The starting design was a nanobody (VHH) of 120 residues, modelled against the GdmH transporter. Every gain, loss and unchanged result below, like every structure, was computed rather than measured.

Target sequence: MKLRTGVAVAAVVALGWGEWLNRRWSGVLVRPGEGGSEAVVVLGYRNTGTTANLVNRWRVRAGLRSVSAGDGRATRVIFTGGATGAGASEARLMAGHARSVLGFDGTVLLEEESRTTWENVTNVIPLIEDADRIKIVSQPAHALKARAYLRRQRPDLAERLVPAADYRFGEWLLLKPLLALYGLWTLRRLHHDERRA

Starting design: EVQLVESGGGLVQPGGSLRLSCAASGFTLRYGKASWVRQAPGKGLEWIGRINTVGRTKYNPSLKSLVTISRDNSKNTLYLQMNSLRAEDTATYYCATDRAYVDGKDMNYWGQGTTVTVSS

Backbone model:
């Protein structure tokens, strides 16, 4: 009984820590903003099949729920990511899921040649630089990395970064602690490299 | 309405150069891939190359040294520069777009073509 109680408390603490850290990351390097045109950038994940995989299907949902209500014509959704192999790009697979499965009928642009997060940010700049508000969507740590990259590449555009809906309580509940650990590794390497620069 | 209008065709001498234009109206050209395709008399369609949404080009390997595709976003116009023209380059040249997923209209637009004749 006491061993099972201790395991249960540790599990709740780990889940709570995972939720808190991912929520915190989703709010970094953004500021409130309303009005004007909107660009929602959705970062792809490695996809070797002929349809969007589980991670990319979730990223599409997170991207589409980040679109501001009312005027889809003022919002463009940009899917970014190249092909993992000989098949379709991550961007194209995500767009197919958005259209055919989720019924999204707004403006979609594809960036299909990036192979790294740095390139995702570089290559979408021509598609977002005229937007008044910019949202970057992925898992919270990955999206934060991309926001940091945008700030390094184009500080003027980074001032237009606004919160996306990439964090939702309870999504990936059992995986959030792992995502938090992976995010700490990823973001620690980013901060370490910046201090050496 | 949506239109793609090619221009700049005509008669040119072998070894000459020519620049074709494709003006788009009714939609934003840079939001999709844009391509040049040609059809010689009595032959099938031959893909020349394309420019993507970020401005990167890809070419038919057999034509790569002879052609250059560019896009002027302020004029909403696609260009094809052709050099060292030969008699076998005589064809009707078309511009086309691949606008899959753009604006909820998954349609490709295609111009009427402009004819290039390479002859002495």
């Amino acid at each position: 009984m006491k061993l099972r109680t201790g395991v249960a408390v540790a599990a709740v603490v780990a889940l709570g820590w995972g939720e808190w850290l991912n929520r915190r990351w989703s709010g970094v390097l953004v500021r409130p903003g309303e009005g004007g045109s909107e660009a929602v950038v959705v970062l792809g994940y490695r996809n070797t099949g002929t349809t969007a995989n589980l991670v990319n299907r979730w990223r599409v949902r997170a991207g589409l729920r980040s679109v501001s209500a009312g005027d889809g014509r003022a919002t463009r959704v940009i899917f970014t990511g190249g092909a993992t192999g000989a098949g379709a790009s991550e961007a194209r697979l995500m767009a197919g899921h958005a259209r055919s499965v989720l019924g999204f009928d707004g403006t979609v642009l594809l960036e299909e040649e990036s192979r790294t997060t740095w390139e995702n940010v570089t290559n979408v700049i021509p598609l977002i630089e005229d937007a008044d508000r910019i949202k970057i969507v992925s898992q919270p740590a990955h999206a934060l990395k991309a926001r940091a990259y945008l700030r390094r590449q184009r500080p003027d555009l980074a001032e237009r970064l606004v919160p996306a809906a990439d964090y939702r309580f309870g999504e990936w509940l059992l995986l959030k602690p792992l995502l938090a650990l992976y995010g700490l590794w990823t973001l620690r390497r980013l901060h370490h490299d910046e201090r050496r620069a | 309405e949506v239109q793609l209008v090619e221009s700049g065709g005509g008669l040119v001498q072998p070894g000459g150069s020519l620049r074709l234009s494709c003006a788009a109206s009714g939609f934003t050209l840079r939001y999709g891939k844009a391509s040049w395709v040609r059809q010689a008399p009595g032959k099938g369609l031959e893909w020349i190359g394309r420019i993507n949404t970020v401005g990167r080009t890809k070419y038919n390997p057999s034509l790569k040294s002879l052609v250059t595709i560019s896009r002027d976003n302020s004029k909403n116009t696609l260009y094809l520069q052709m050099n060292s023209l030969r008699a076998e380059d005589t064809a009707t040249y078309y511009c086309a777009t691949d606008r899959a997923y753009v604006d909820g209209k998954d349609m490709n637009y295609w111009g009427q073509g402009t004819t290039v004749t390479v002859s002495s």

Residues are numbered sequentially along each chain, not by an antibody scheme. In CDR1, R30 formed a salt bridge with target D130 and a hydrogen bond to the target P126 backbone, and Y31 lay against target L109. K33 paired with target E112, close to the like charge of target R92. In CDR2, R50, N52 and R56 converged on target E113, while T53 and V54 rested on target L127 and N123, respectively. In CDR3, Y101 sat among target A95, G96, R99, V108 and L110.

Trial 1, R56K+G104A, was neutral in the calculation. Lysine lost the salt bridge that R56 had made with target E113, while A104 settled against target D105, which glycine had only grazed. The two effects may have cancelled, or both may have been small. The starting design remained the current lead.

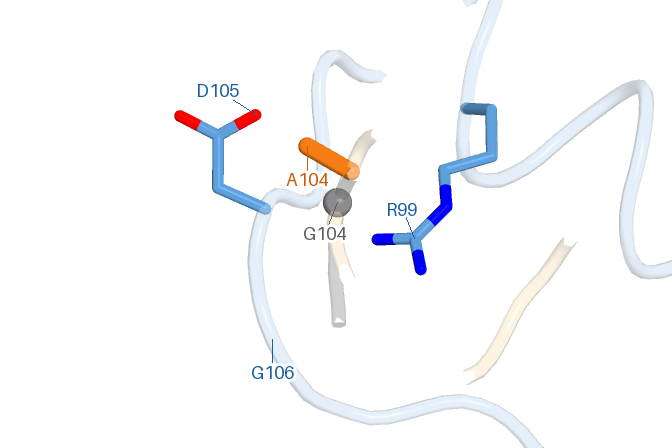
G104A near target R99, D105 and G106, with the old residue in gray, the new one in orange and target residues in blue. Each close-up shows one of several predicted models, with close polar atoms joined by dashes; the text goes by what most predictions agree on, which may be fewer bonds.

Trial 2, R30S+T53N, was disfavored. R30 had held target D130 and P126, and T53 had covered target L127, but the variant could not be placed reliably. Serine is too short and lacks the charge to replace the salt bridge, though either mutation could have been responsible.

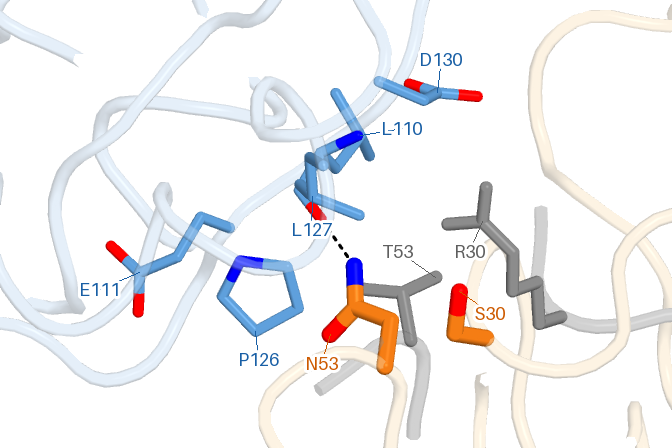
R30S+T53N with target L110, E111, P126, L127 and D130.

In trial 3, N52Q+T53I was disfavored by the calculation. It lengthened the side chain that hydrogen-bonded to target E113 and enlarged the one on target L127. Crowding was a possible cause, but no dependable binding geometry emerged to confirm it.

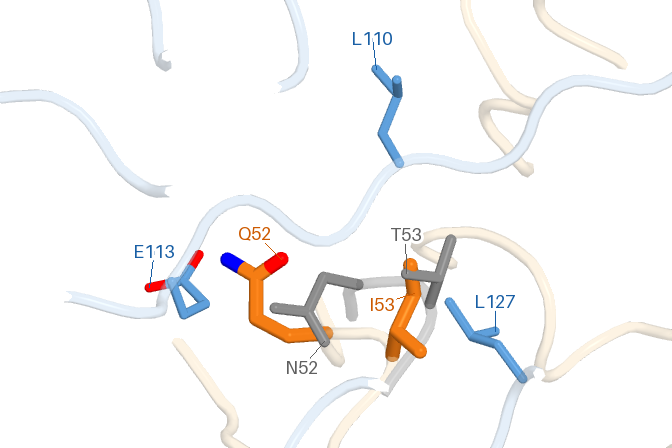
N52Q+T53I with target L110, E113 and L127.

Trial 4, R56K+D98T, made no appreciable difference and was not kept. Binder position 98 had no stable partner before or after, and both positions 50 and 56 lost their salt bridges to target E113. Those charge pairs therefore seemed dispensable in this design.

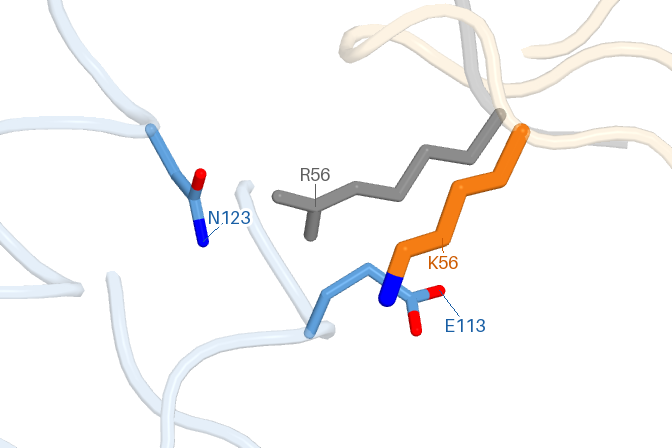
R56K beside target E113 and N123.

Trial 5 tested Y31W+V54A, which the calculation favored. W31 kept the contact with target L109 and reached target R76 as well. The smaller A54 only skimmed target N123 and P126, and binder Y101 lost touch with target A95. The broad indole ring, suited to lying against both leucine and arginine, was the likelier source of the gain, but it was not tested alone. This variant became the current lead.

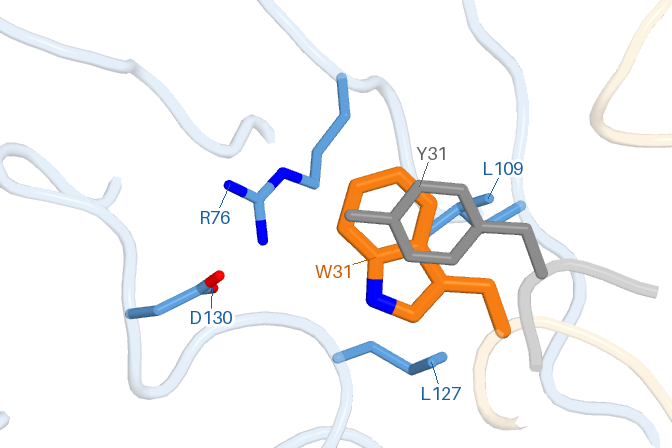
Y31W among target R76, L109, L127 and D130.

Trial 6, T53N+D98E, was disfavored. N53 stayed on target L127 and added a hydrogen bond to the target L110 backbone, while binder A54 closed onto target N123. However, D98 in the current lead formed a salt bridge with target R92, despite the nearby negative charge of target E112, and E98 held no lasting contact. That loss, or the cost of burying an amide beside leucine, may have outweighed the added contacts.

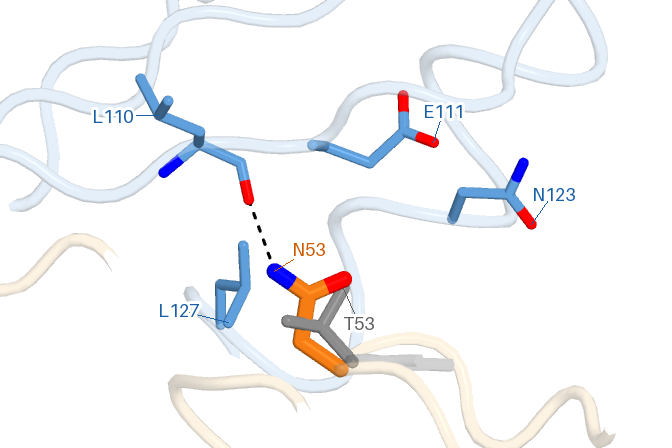
T53N with target L110, E111, N123 and L127.

In trial 7, W31P was strongly disfavored. It removed the ring that had covered target R76 and L109, and the model found no trustworthy placement for the binder. Proline also restricts the backbone, so it may have distorted CDR1 in addition to giving up contact surface.

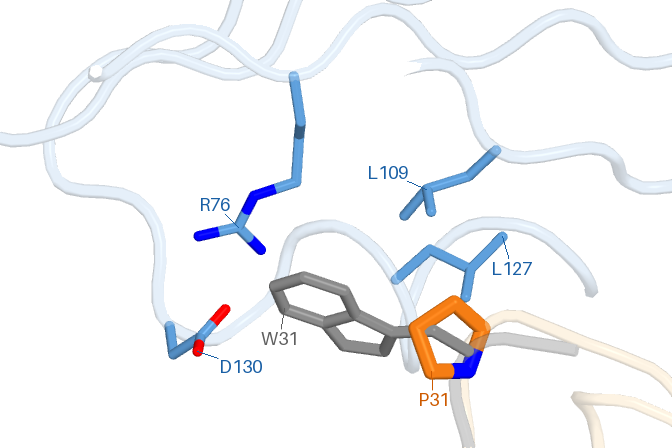
W31P laid onto the parent design's pose, with target R76, L109, L127 and D130.

Trial 8, R99G in the binder's CDR3, was favored. The arginine had no consistent target partner, whereas G99 made a main-chain hydrogen bond with the backbone of target L110. Removing a bulky, positive side chain near target R92 plausibly let the loop fit better against the target's strand. The mutation was carried into the current lead.

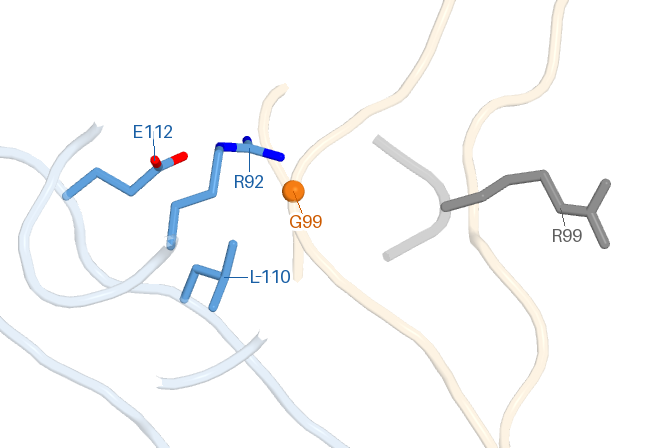
Binder R99G with target R92, L110 and E112, the parent binder laid onto the variant's pose.

Trial 9 introduced N52S+D98E, and the calculation favored it. N52 had by then only a marginal contact with target E113, and the shorter serine formed a hydrogen bond to it. E98 kept the salt bridge to target R92, unlike in trial 6, so its behavior apparently depended on its neighbors. Binder R56 lay against target E113 and regained its salt bridge, and A54 met target N123, although G99 lost its bond to target L110. The pattern suggested a closer fit of CDR2, without singling out either mutation. Both joined the current lead.

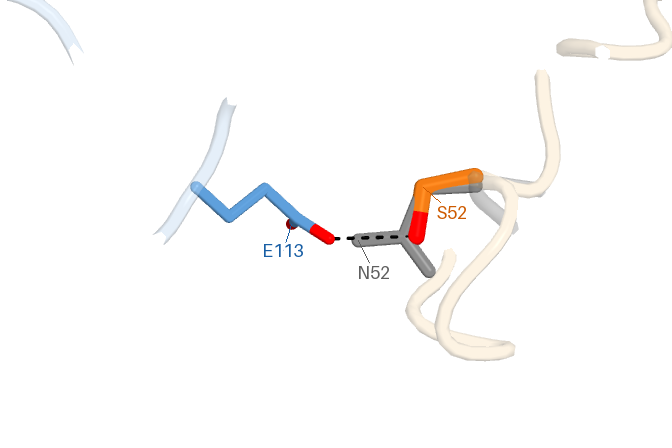
N52S beside target E113.

Trial 10, Y101H, was disfavored. Histidine still lay against target R99 and kept the backbone hydrogen bond with target V108, but no longer packed against that valine. Binder G104 also lost its backbone bonds to target D105 and G106. The smaller, more polar ring probably filled the site less well and loosened the adjoining loop.

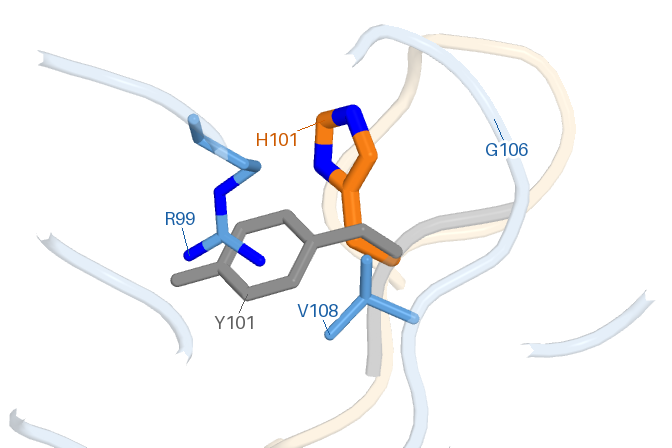
Y101H with target R99, G106 and V108.

In trial 11, D103S was disfavored by the calculation. The backbone of D103 had hydrogen-bonded to target T107, whereas serine only brushed target D105, G106 and T107. The bond between binder G104 and target G106 disappeared too. Since both lost bonds came from the binder's backbone, aspartate may have served to hold the loop in shape.

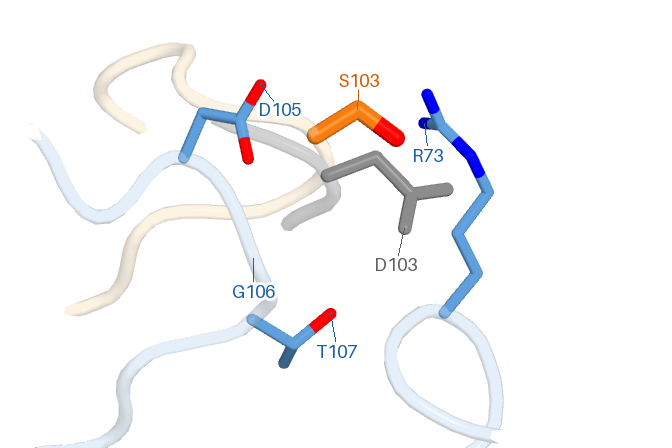
D103S with target R73, D105, G106 and T107.

Trial 12, V102I, was neither favored nor disfavored. Valine had only glanced off target T107, and isoleucine added an equally faint contact with target L109. The extra carbon seemed to bury little, and the current lead retained valine.

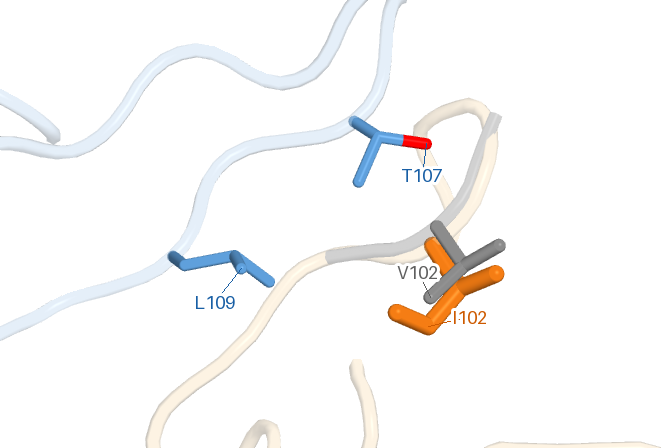
V102I near target T107 and L109.

Trial 13 tested Y101F, which the calculation disfavored. Phenylalanine preserved the contacts with target R99 and V108, including the backbone bond. Elsewhere, binder G104 lost its bond to target G106 and R56 no longer lay against target E113, while W31 reached target T107 and R30 approached the like charge of target R76. The tyrosine hydroxyl appeared to matter, although the ring's own contacts did not show why.

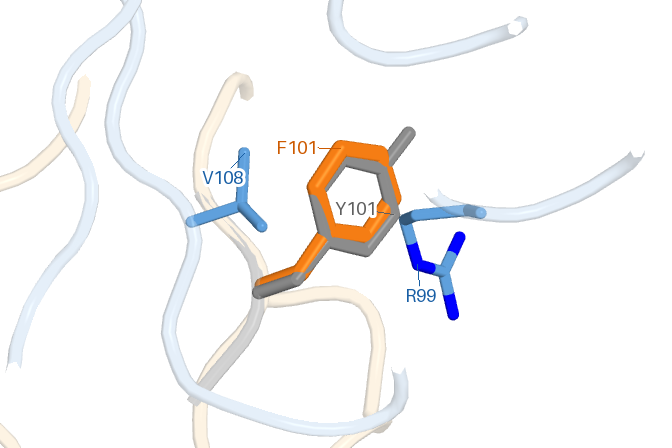
Y101F with target R99 and V108.

Trial 14, Y101F+V102L, was disfavored. F101 again matched the contacts of tyrosine, and L102 remained at the fringe of target T107. The contacts did not explain the result, but trial 13 suggested that Y101F alone could account for it.

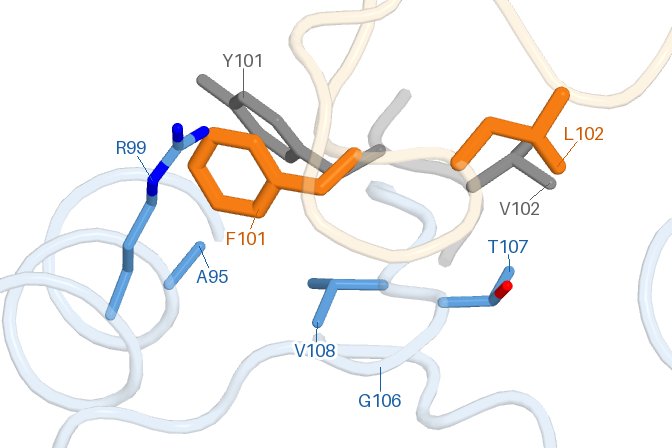
Y101F+V102L with target A95, R99, G106, T107 and V108.

In trial 15, A100Q+V102I came out level with the current lead and was not adopted. Glutamine, like alanine, hardly met target V108 and L109, and I102 again only skirted target T107 and L109. Both positions appeared to tolerate these larger side chains without making use of them.

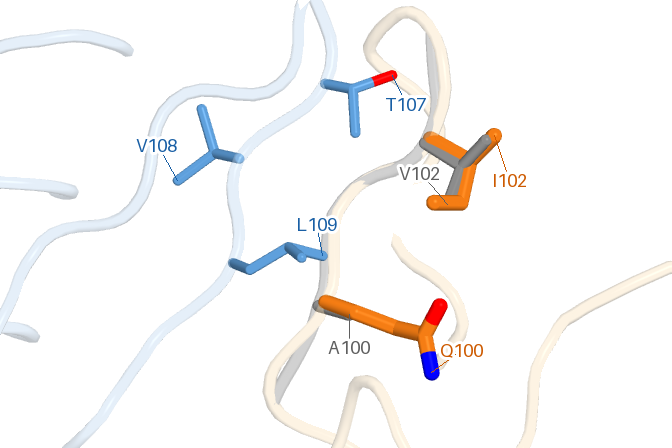
A100Q+V102I with target T107, V108 and L109.

Trial 16, R30S+A100V, was disfavored. Serine gave up the bonds to target D130 and P126 for a faint touch on target L127. V100 gained contact with target L109, as did Y101 with target L110. Binder D103 traded its backbone bond to target T107 for one to target D105, and G104 lost its bond to target G106. Loss of the arginine would fit both this result and trial 2, though the rearranged CDR3 bonds could also have contributed.

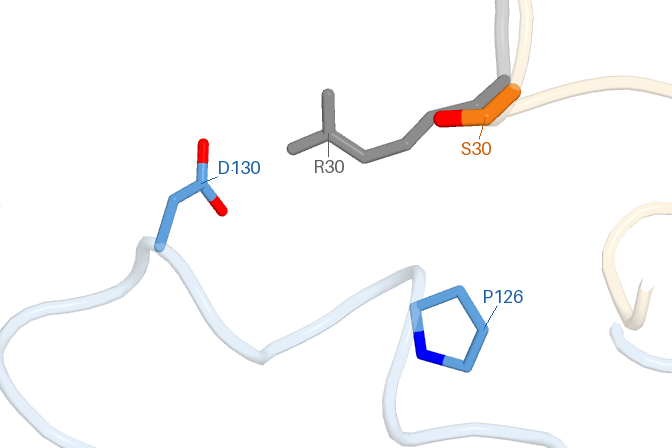
R30S beside target P126 and D130.

The best design overall was the one from trial 9, carrying Y31W+N52S+V54A+D98E+R99G. The calculation favored it over the start by a wide margin and predicted its interface with confidence.

Final design: EVQLVESGGGLVQPGGSLRLSCAASGFTLRWGKASWVRQAPGKGLEWIGRISTAGRTKYNPSLKSLVTISRDNSKNTLYLQMNSLRAEDTATYYCATEGAYVDGKDMNYWGQGTTVTVSS

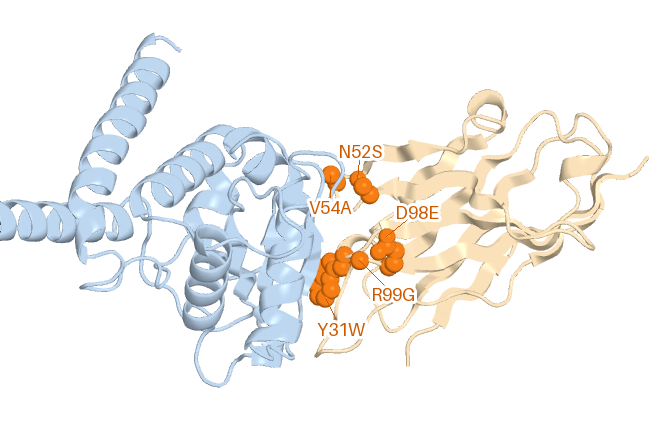
The whole final complex, with the target in pale blue, the binder in pale orange and the side chains that differ from the start as orange spheres.

Against this target, the predictions favored two aromatic anchors: W31 over target R76 and L109, and Y101 against target R99 and V108. They also favored a CDR3 whose backbone hydrogen-bonded along target D105 to V108, with aspartate at binder position 103 and glycine in place of arginine at 99. Around these, binder R30, K33 and E98 paired with the opposite charges of target D130, E112 and R92, respectively. In CDR2, the compact S52, T53 and A54 met target E113, L127 and N123, although the evidence for these, and for R30 and E98, came only from paired mutations, and K33 was never varied.

The changes to avoid were proline at binder position 31, histidine or phenylalanine at 101 and serine at 103, and probably serine at 30 and larger side chains at 53. Lysine at 56, glutamine at 100, isoleucine at 102 and alanine at 104 were tolerated in the variants tried, with no predicted benefit.